# A minibinder along the surface of a serine/threonine phosphatase

The target is a protein-serine/threonine phosphatase from a bilaterian animal, or possibly one domain of that enzyme. The site we are considering is made largely of loops, with a few helix and strand residues alongside, and it mixes prolines and aromatic rings with polar and charged groups.

Target sequence: MTGYSNPKILNSRDTVTSNPATGTINEKPLLPPLQPQDINKKCLVIDLDETLVHSSFKPVKNPDFVIPVEIDGVEHQVYVLKRPYVDEFLAKVGEHFECILFTASLAKYADPVADLLDKKKVFRGRLFREACVFHKGNYVKDLSRLGRQLNQTLIIDNSPASYAFHPENAVPVTTWFDDPADTELLDILPSLEHLNGFQSIYDLYRPEEGPNSELLNHCSC

Starting minibinder, 67 residues: MKVKDLSIEKQFLFNHFYLGLKNLKKASKYYIRTFEDDDFFTKEQIKELKKIYKNAKKYEKKFSKLL

Every structure and binding verdict here comes from prediction, and none has been measured.

The binder lays its first helix along the site. At one end, its Ile8 and Phe12 meet the target's Tyr205. In the middle, its Asn23 hydrogen-bonds to the target's Asn158 and Thr175, and farther along its Arg33 forms a salt bridge with the target's Asp178. Each round makes one replacement in the baseline, meaning the best design so far.

## Along the first helix and out to the tail

With tyrosine in place of Ala27, should we expect the binder to keep, gain or lose binding? It is likely to lose a great deal. Ala27, on the first helix, rests against the target's Phe177, whereas the tyrosine variant cannot be placed on the target with confidence. Alanine offers only a methyl group, so a reasonable inference is that the helix passes too close here to admit a large ring. Alanine stays.

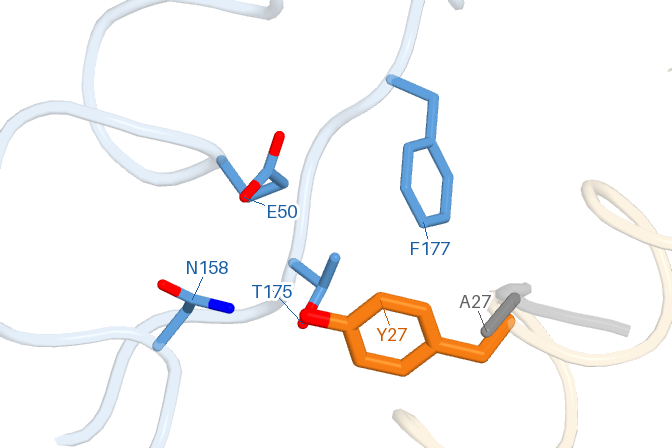
Tyrosine (orange) in place of Ala27 (gray), with the target's Glu50, Asn158, Thr175 and Phe177 in blue. Throughout, dashed lines are the polar contacts of just the one model drawn; the text follows the consensus of the predictions, so the two can differ.

Can methionine in place of Leu67 out-bind the baseline? No, the prediction is a tie. Leucine, the binder's last residue, has no consistent partner on the target, while the longer, more flexible methionine reaches the target's Asn217. A contact made from a chain end may be too loosely held to matter, and we keep leucine.

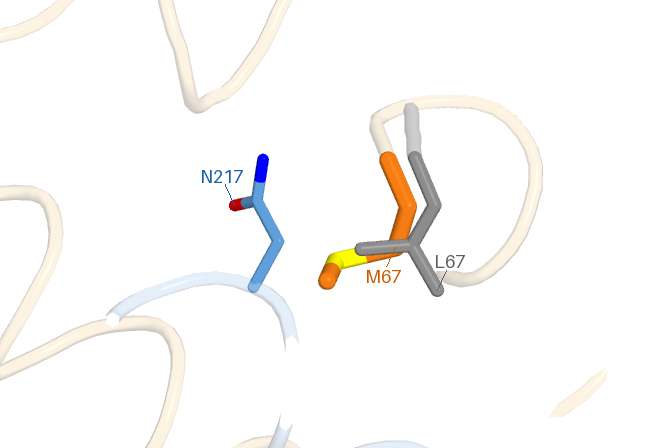
Methionine in place of Leu67, beside the target's Asn217.

Is aspartate in place of His16 predicted to strengthen or weaken binding? It is predicted to strengthen it. From the first helix, histidine lies against the target's Pro160 and Tyr163. Aspartate retains only Pro160, while elsewhere the binder's Gln11 comes to rest on the target's Pro211. The smaller side chain may let the helix settle differently, though the local contacts alone do not explain the gain. Asp16 joins the baseline.

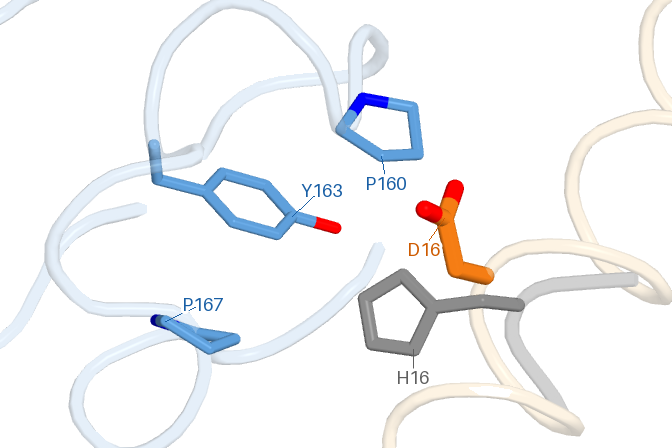
Aspartate in place of His16, with the target's Pro160, Tyr163 and Pro167.

What should we expect of lysine in place of Phe12: binding kept, gained or lost? A loss is likely. In this baseline the ring sits among the target's Pro167, Glu168, Tyr205 and Asn212, of which lysine keeps only Pro167. Other binder residues lose their target partners too: Gln11 leaves Pro211, Asp16 leaves Pro160, and Asp38 gives up a salt bridge to Lys58. A nearby glutamate might seem to invite a positive charge, but no such pairing appears, and the patch seems to prefer a nonpolar side chain. Lysine is set aside.

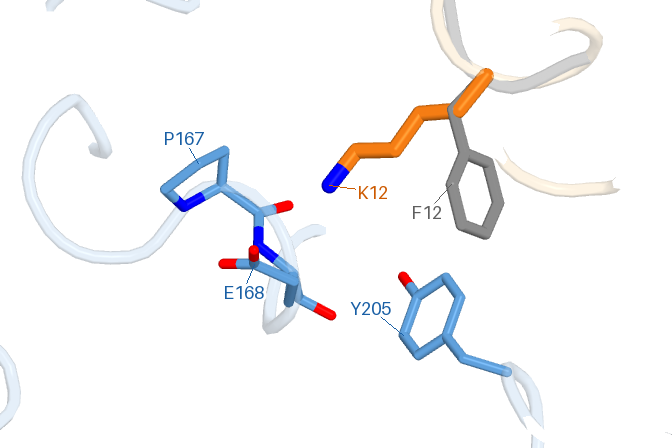
Lysine in place of Phe12, with the old binder laid onto the new pose near the target's Pro167, Glu168 and Tyr205.

Can tyrosine in place of Phe35 out-bind the baseline? Yes, it is predicted to. Phenylalanine, at the far end of the first helix, makes no lasting contact, whereas tyrosine just grazes the target's Ser56 and Lys58. The added hydroxyl plausibly suits this polar edge, although so light a touch is only a partial explanation. We carry Tyr35 forward with Asp16.

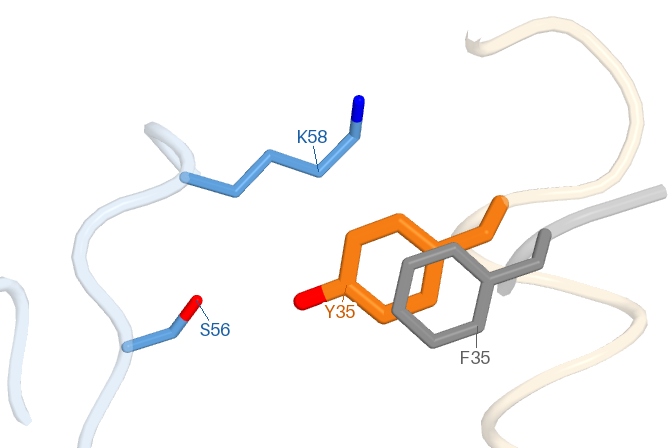
Tyrosine in place of Phe35, next to the target's Ser56 and Lys58.

Does leucine in place of Asn15 strengthen or weaken predicted binding? Neither; it stays about the same. Asparagine, early in the first helix, only brushes the target's Leu216, and leucine settles against it more fully. Two leucines make a chemically sensible pair, yet this one apparently adds too little to register. The baseline is unchanged.

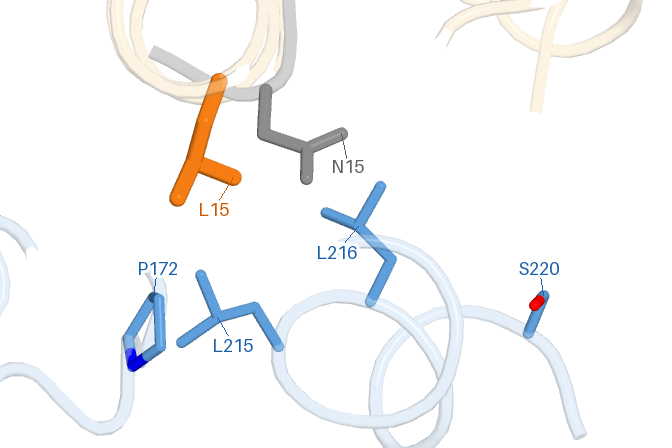
Leucine in place of Asn15, with the target's Pro172, Leu215, Leu216 and Ser220.

Would you expect arginine in place of Tyr30 to keep, gain or lose binding? The predicted loss is large. From the later part of the first helix, tyrosine hydrogen-bonds to the target's His54 and lies against that residue, Phe177 and Asp178. With arginine, no reliable bound arrangement emerges. It could in principle pair with the aspartate, but charge seems a poor substitute for a rigid ring with a well-placed hydroxyl. Tyrosine remains.

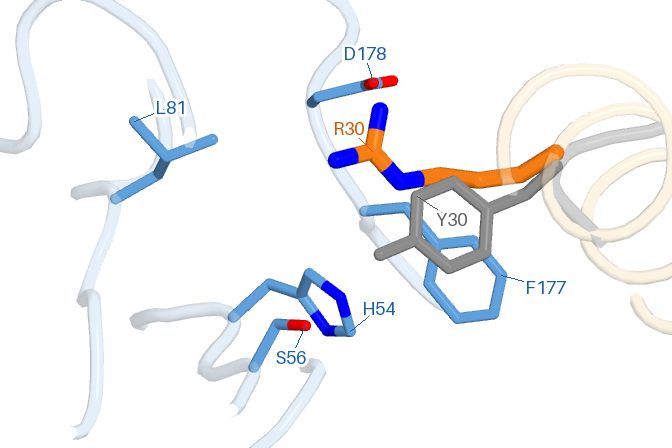
Arginine in place of Tyr30, laid onto the earlier design's pose near the target's His54, Ser56, Phe177 and Asp178.

Can serine in place of Leu67 do better than the baseline? No, the two are computed to bind about equally. Neither side chain holds a contact with the target. Since leucine, methionine and the small, polar serine all fare alike, the binder's tail appears to contribute little. Again we retain leucine.

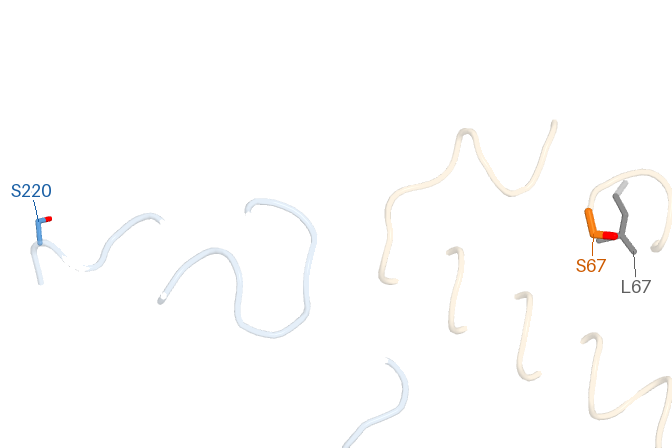
Serine in place of Leu67, with the target's Ser220.

## The patch around the target's Pro167

Is tryptophan in place of Phe12 predicted to strengthen or weaken binding? It is predicted to weaken it. In the present baseline, phenylalanine touches the target's Glu168 and Tyr205. Tryptophan keeps these and adds Pro167, and the binder's Ile8 also gains contact with the target's Tyr205. The contacts therefore do not account for the loss. Perhaps the larger ring system fits awkwardly even while touching more surface. We do not adopt it.

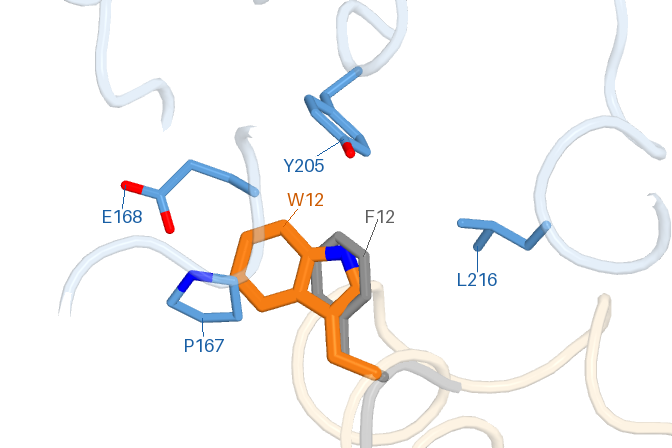
Tryptophan in place of Phe12, among the target's Pro167, Glu168, Tyr205 and Leu216.

With arginine in place of Asn15, is binding likely to be kept, gained or lost? A gain is expected. Where asparagine skims the target's Leu216, arginine hydrogen-bonds to the backbone of the target's Pro167 and lies along Pro172. The binder also shifts, bringing its Ile8 against the target's Tyr205 and breaking a salt bridge between its Lys26 and the target's Glu184. Arginine combines long reach with a tip that donates hydrogen bonds, which may explain why it helps where leucine does not. Arg15 enters the baseline.

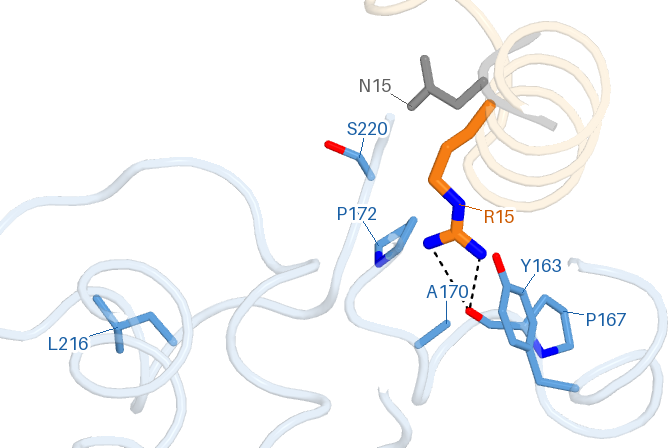
Arginine in place of Asn15, with target residues including Pro167, Pro172 and Leu216.

## Positions on both helices

Can threonine in place of Ser28 out-bind this baseline? No, it ties in the prediction. Although the position directly follows Ala27 on the first helix, neither serine nor threonine engages the target. A helix turns about a hundred degrees per residue, so neighbours in sequence can face quite different surroundings. Serine stays.

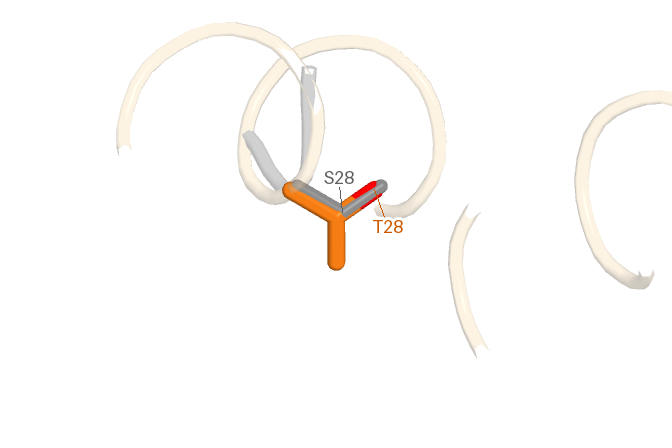
Threonine in place of Ser28, with no target residue close enough to draw.

Should aspartate in place of Gln45 strengthen or weaken binding? Neither; modelled binding is essentially unchanged. This position is on the second helix and has no regular contact with the target before or after, so the new negative charge presumably has little to act on. We keep glutamine.

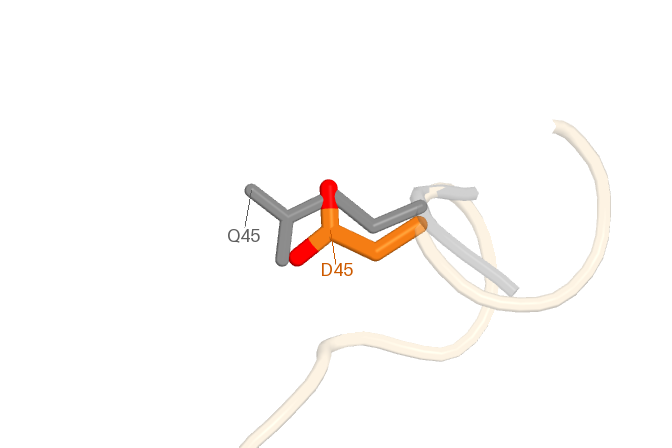
Aspartate in place of Gln45, with no target residue near enough to appear.

Is threonine in place of Lys26 expected to keep, gain or lose binding? It is likely to keep it. Midway along the first helix, lysine lies against the target's Thr174 and hydrogen-bonds to it, but also sits near the target's positively charged Arg83. Threonine removes that repulsion, gives up Thr174 and touches the target's Phe177 instead. The gains and losses may simply cancel, and lysine is retained.

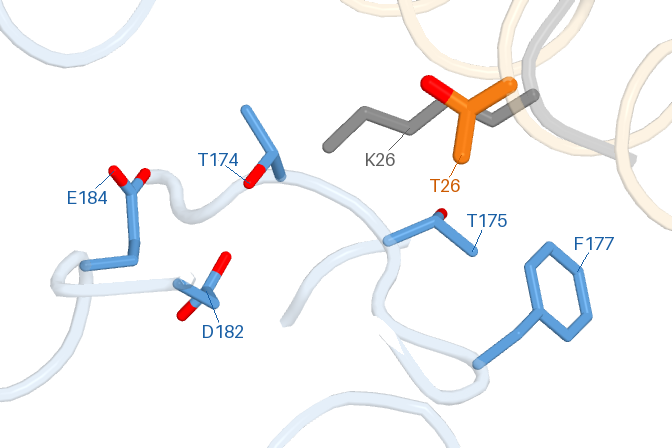
Threonine in place of Lys26, with target residues including Thr174, Thr175 and Phe177.

Can isoleucine in place of Phe12 out-bind the baseline? Yes, by prediction it can. Both side chains meet the target's Pro167, Glu168 and Tyr205, but with isoleucine the binder's Asp16 also reaches the target's Tyr163. Taken with the lysine and tryptophan results, this suggests that a compact, nonpolar side chain covers the patch while letting the helix sit more comfortably. Ile12 is carried forward.

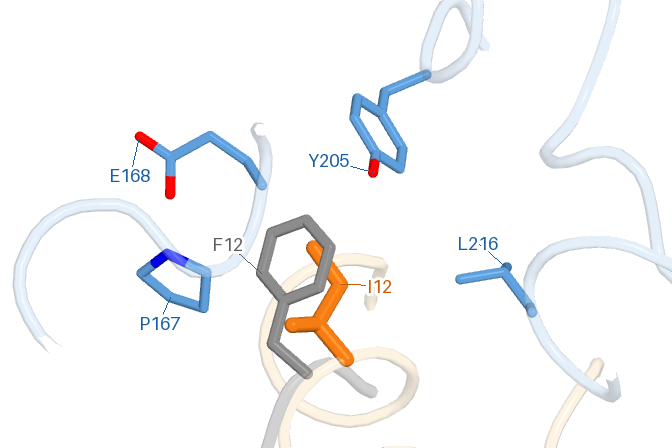
Isoleucine in place of Phe12, among the target's Pro167, Glu168, Tyr205 and Leu216.

Is methionine in place of Tyr30 predicted to strengthen or weaken binding? It is predicted to weaken it severely. The baseline's tyrosine still hydrogen-bonds to the target's His54 and nestles against His54, Phe177 and Asp178, but the variant yields no trustworthy placement. As a flexible nonpolar chain does poorly here, just as a charged one does, the site probably needs the ring, the hydroxyl or both. These rounds cannot tell us which. Tyr30 stays.

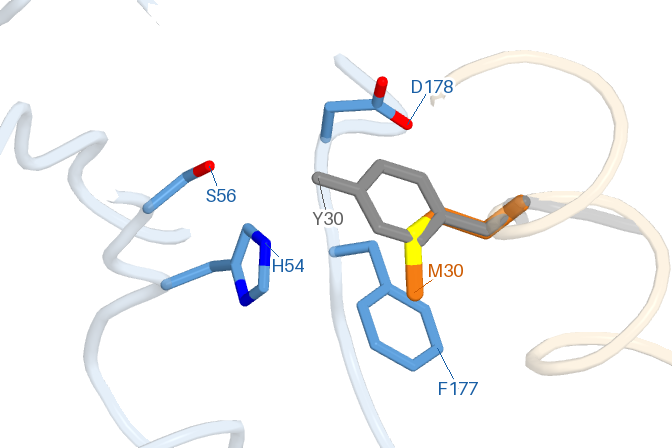
Methionine in place of Tyr30, laid onto the earlier design's pose beside the target's His54, Ser56, Phe177 and Asp178.

With lysine in place of Ser64, would you expect binding to be kept, gained or lost? It is likely to be kept. Near the end of the second helix, serine has no stable partner on the target, and the longer, charged lysine finds none either. The baseline keeps its serine.

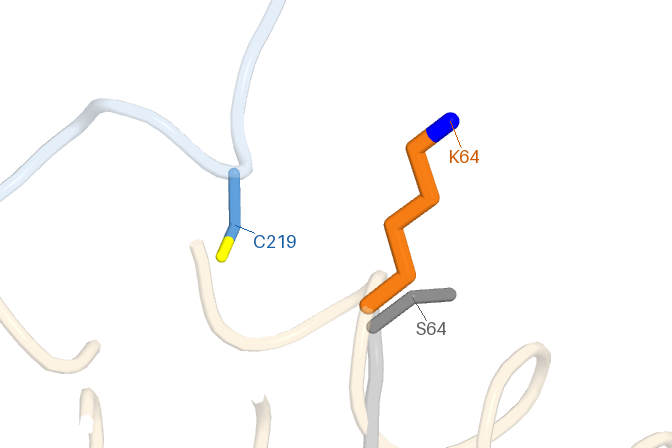
Lysine in place of Ser64, with the target's Cys219.

## The interface as a whole

The best design carries isoleucine in place of Phe12, arginine in place of Asn15, aspartate in place of His16 and tyrosine in place of Phe35. It is predicted to bind far better than the starting design, and its interface is modelled with confidence.

Final sequence: MKVKDLSIEKQILFRDFYLGLKNLKKASKYYIRTYEDDDFFTKEQIKELKKIYKNAKKYEKKFSKLL

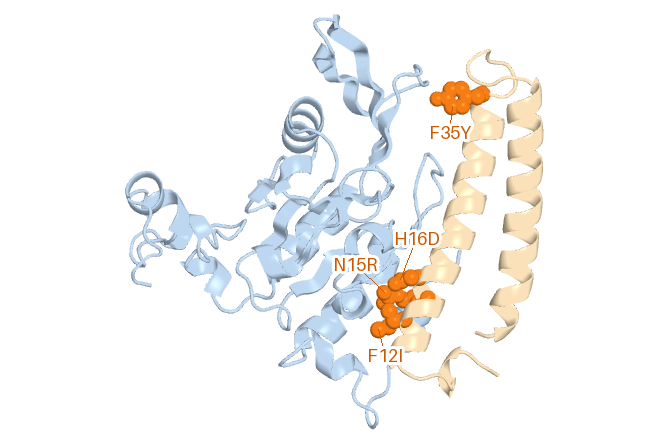
The whole final complex, with the target pale blue, the binder pale orange and the side chains that differ from the start as orange spheres.

What, then, does this target want? The predictions favor one long helix with suitable side chains all along its face. Near its beginning, they favor a compact hydrophobic residue at binder position 12, against the target's Pro167, Glu168 and Tyr205, and a long hydrogen-bond donor at 15 to reach the backbone of the target's Pro167. At 16 they prefer aspartate to histidine, and in the final model it hydrogen-bonds to the target's Tyr163.

In the middle, the binder's Leu19 covers the target's Pro160 and Thr174, and its Asn23 bonds to the target's backbone, though neither is varied here. Farther on, the predictions favor a small residue at binder position 27 against the target's Phe177, tyrosine at 30 beside the target's His54, and tyrosine at 35 beside the target's Lys58. The binder's Arg33 and Asp38, also untested, add salt bridges to the target's Asp178 and Lys58, respectively.

Above all, the predictions discourage a bulky ring at 27 and the loss of tyrosine at 30, followed by a positive charge or an oversized ring at 12. The replacements tried at 26, 28, 45, 64 and 67 make little difference to predicted binding.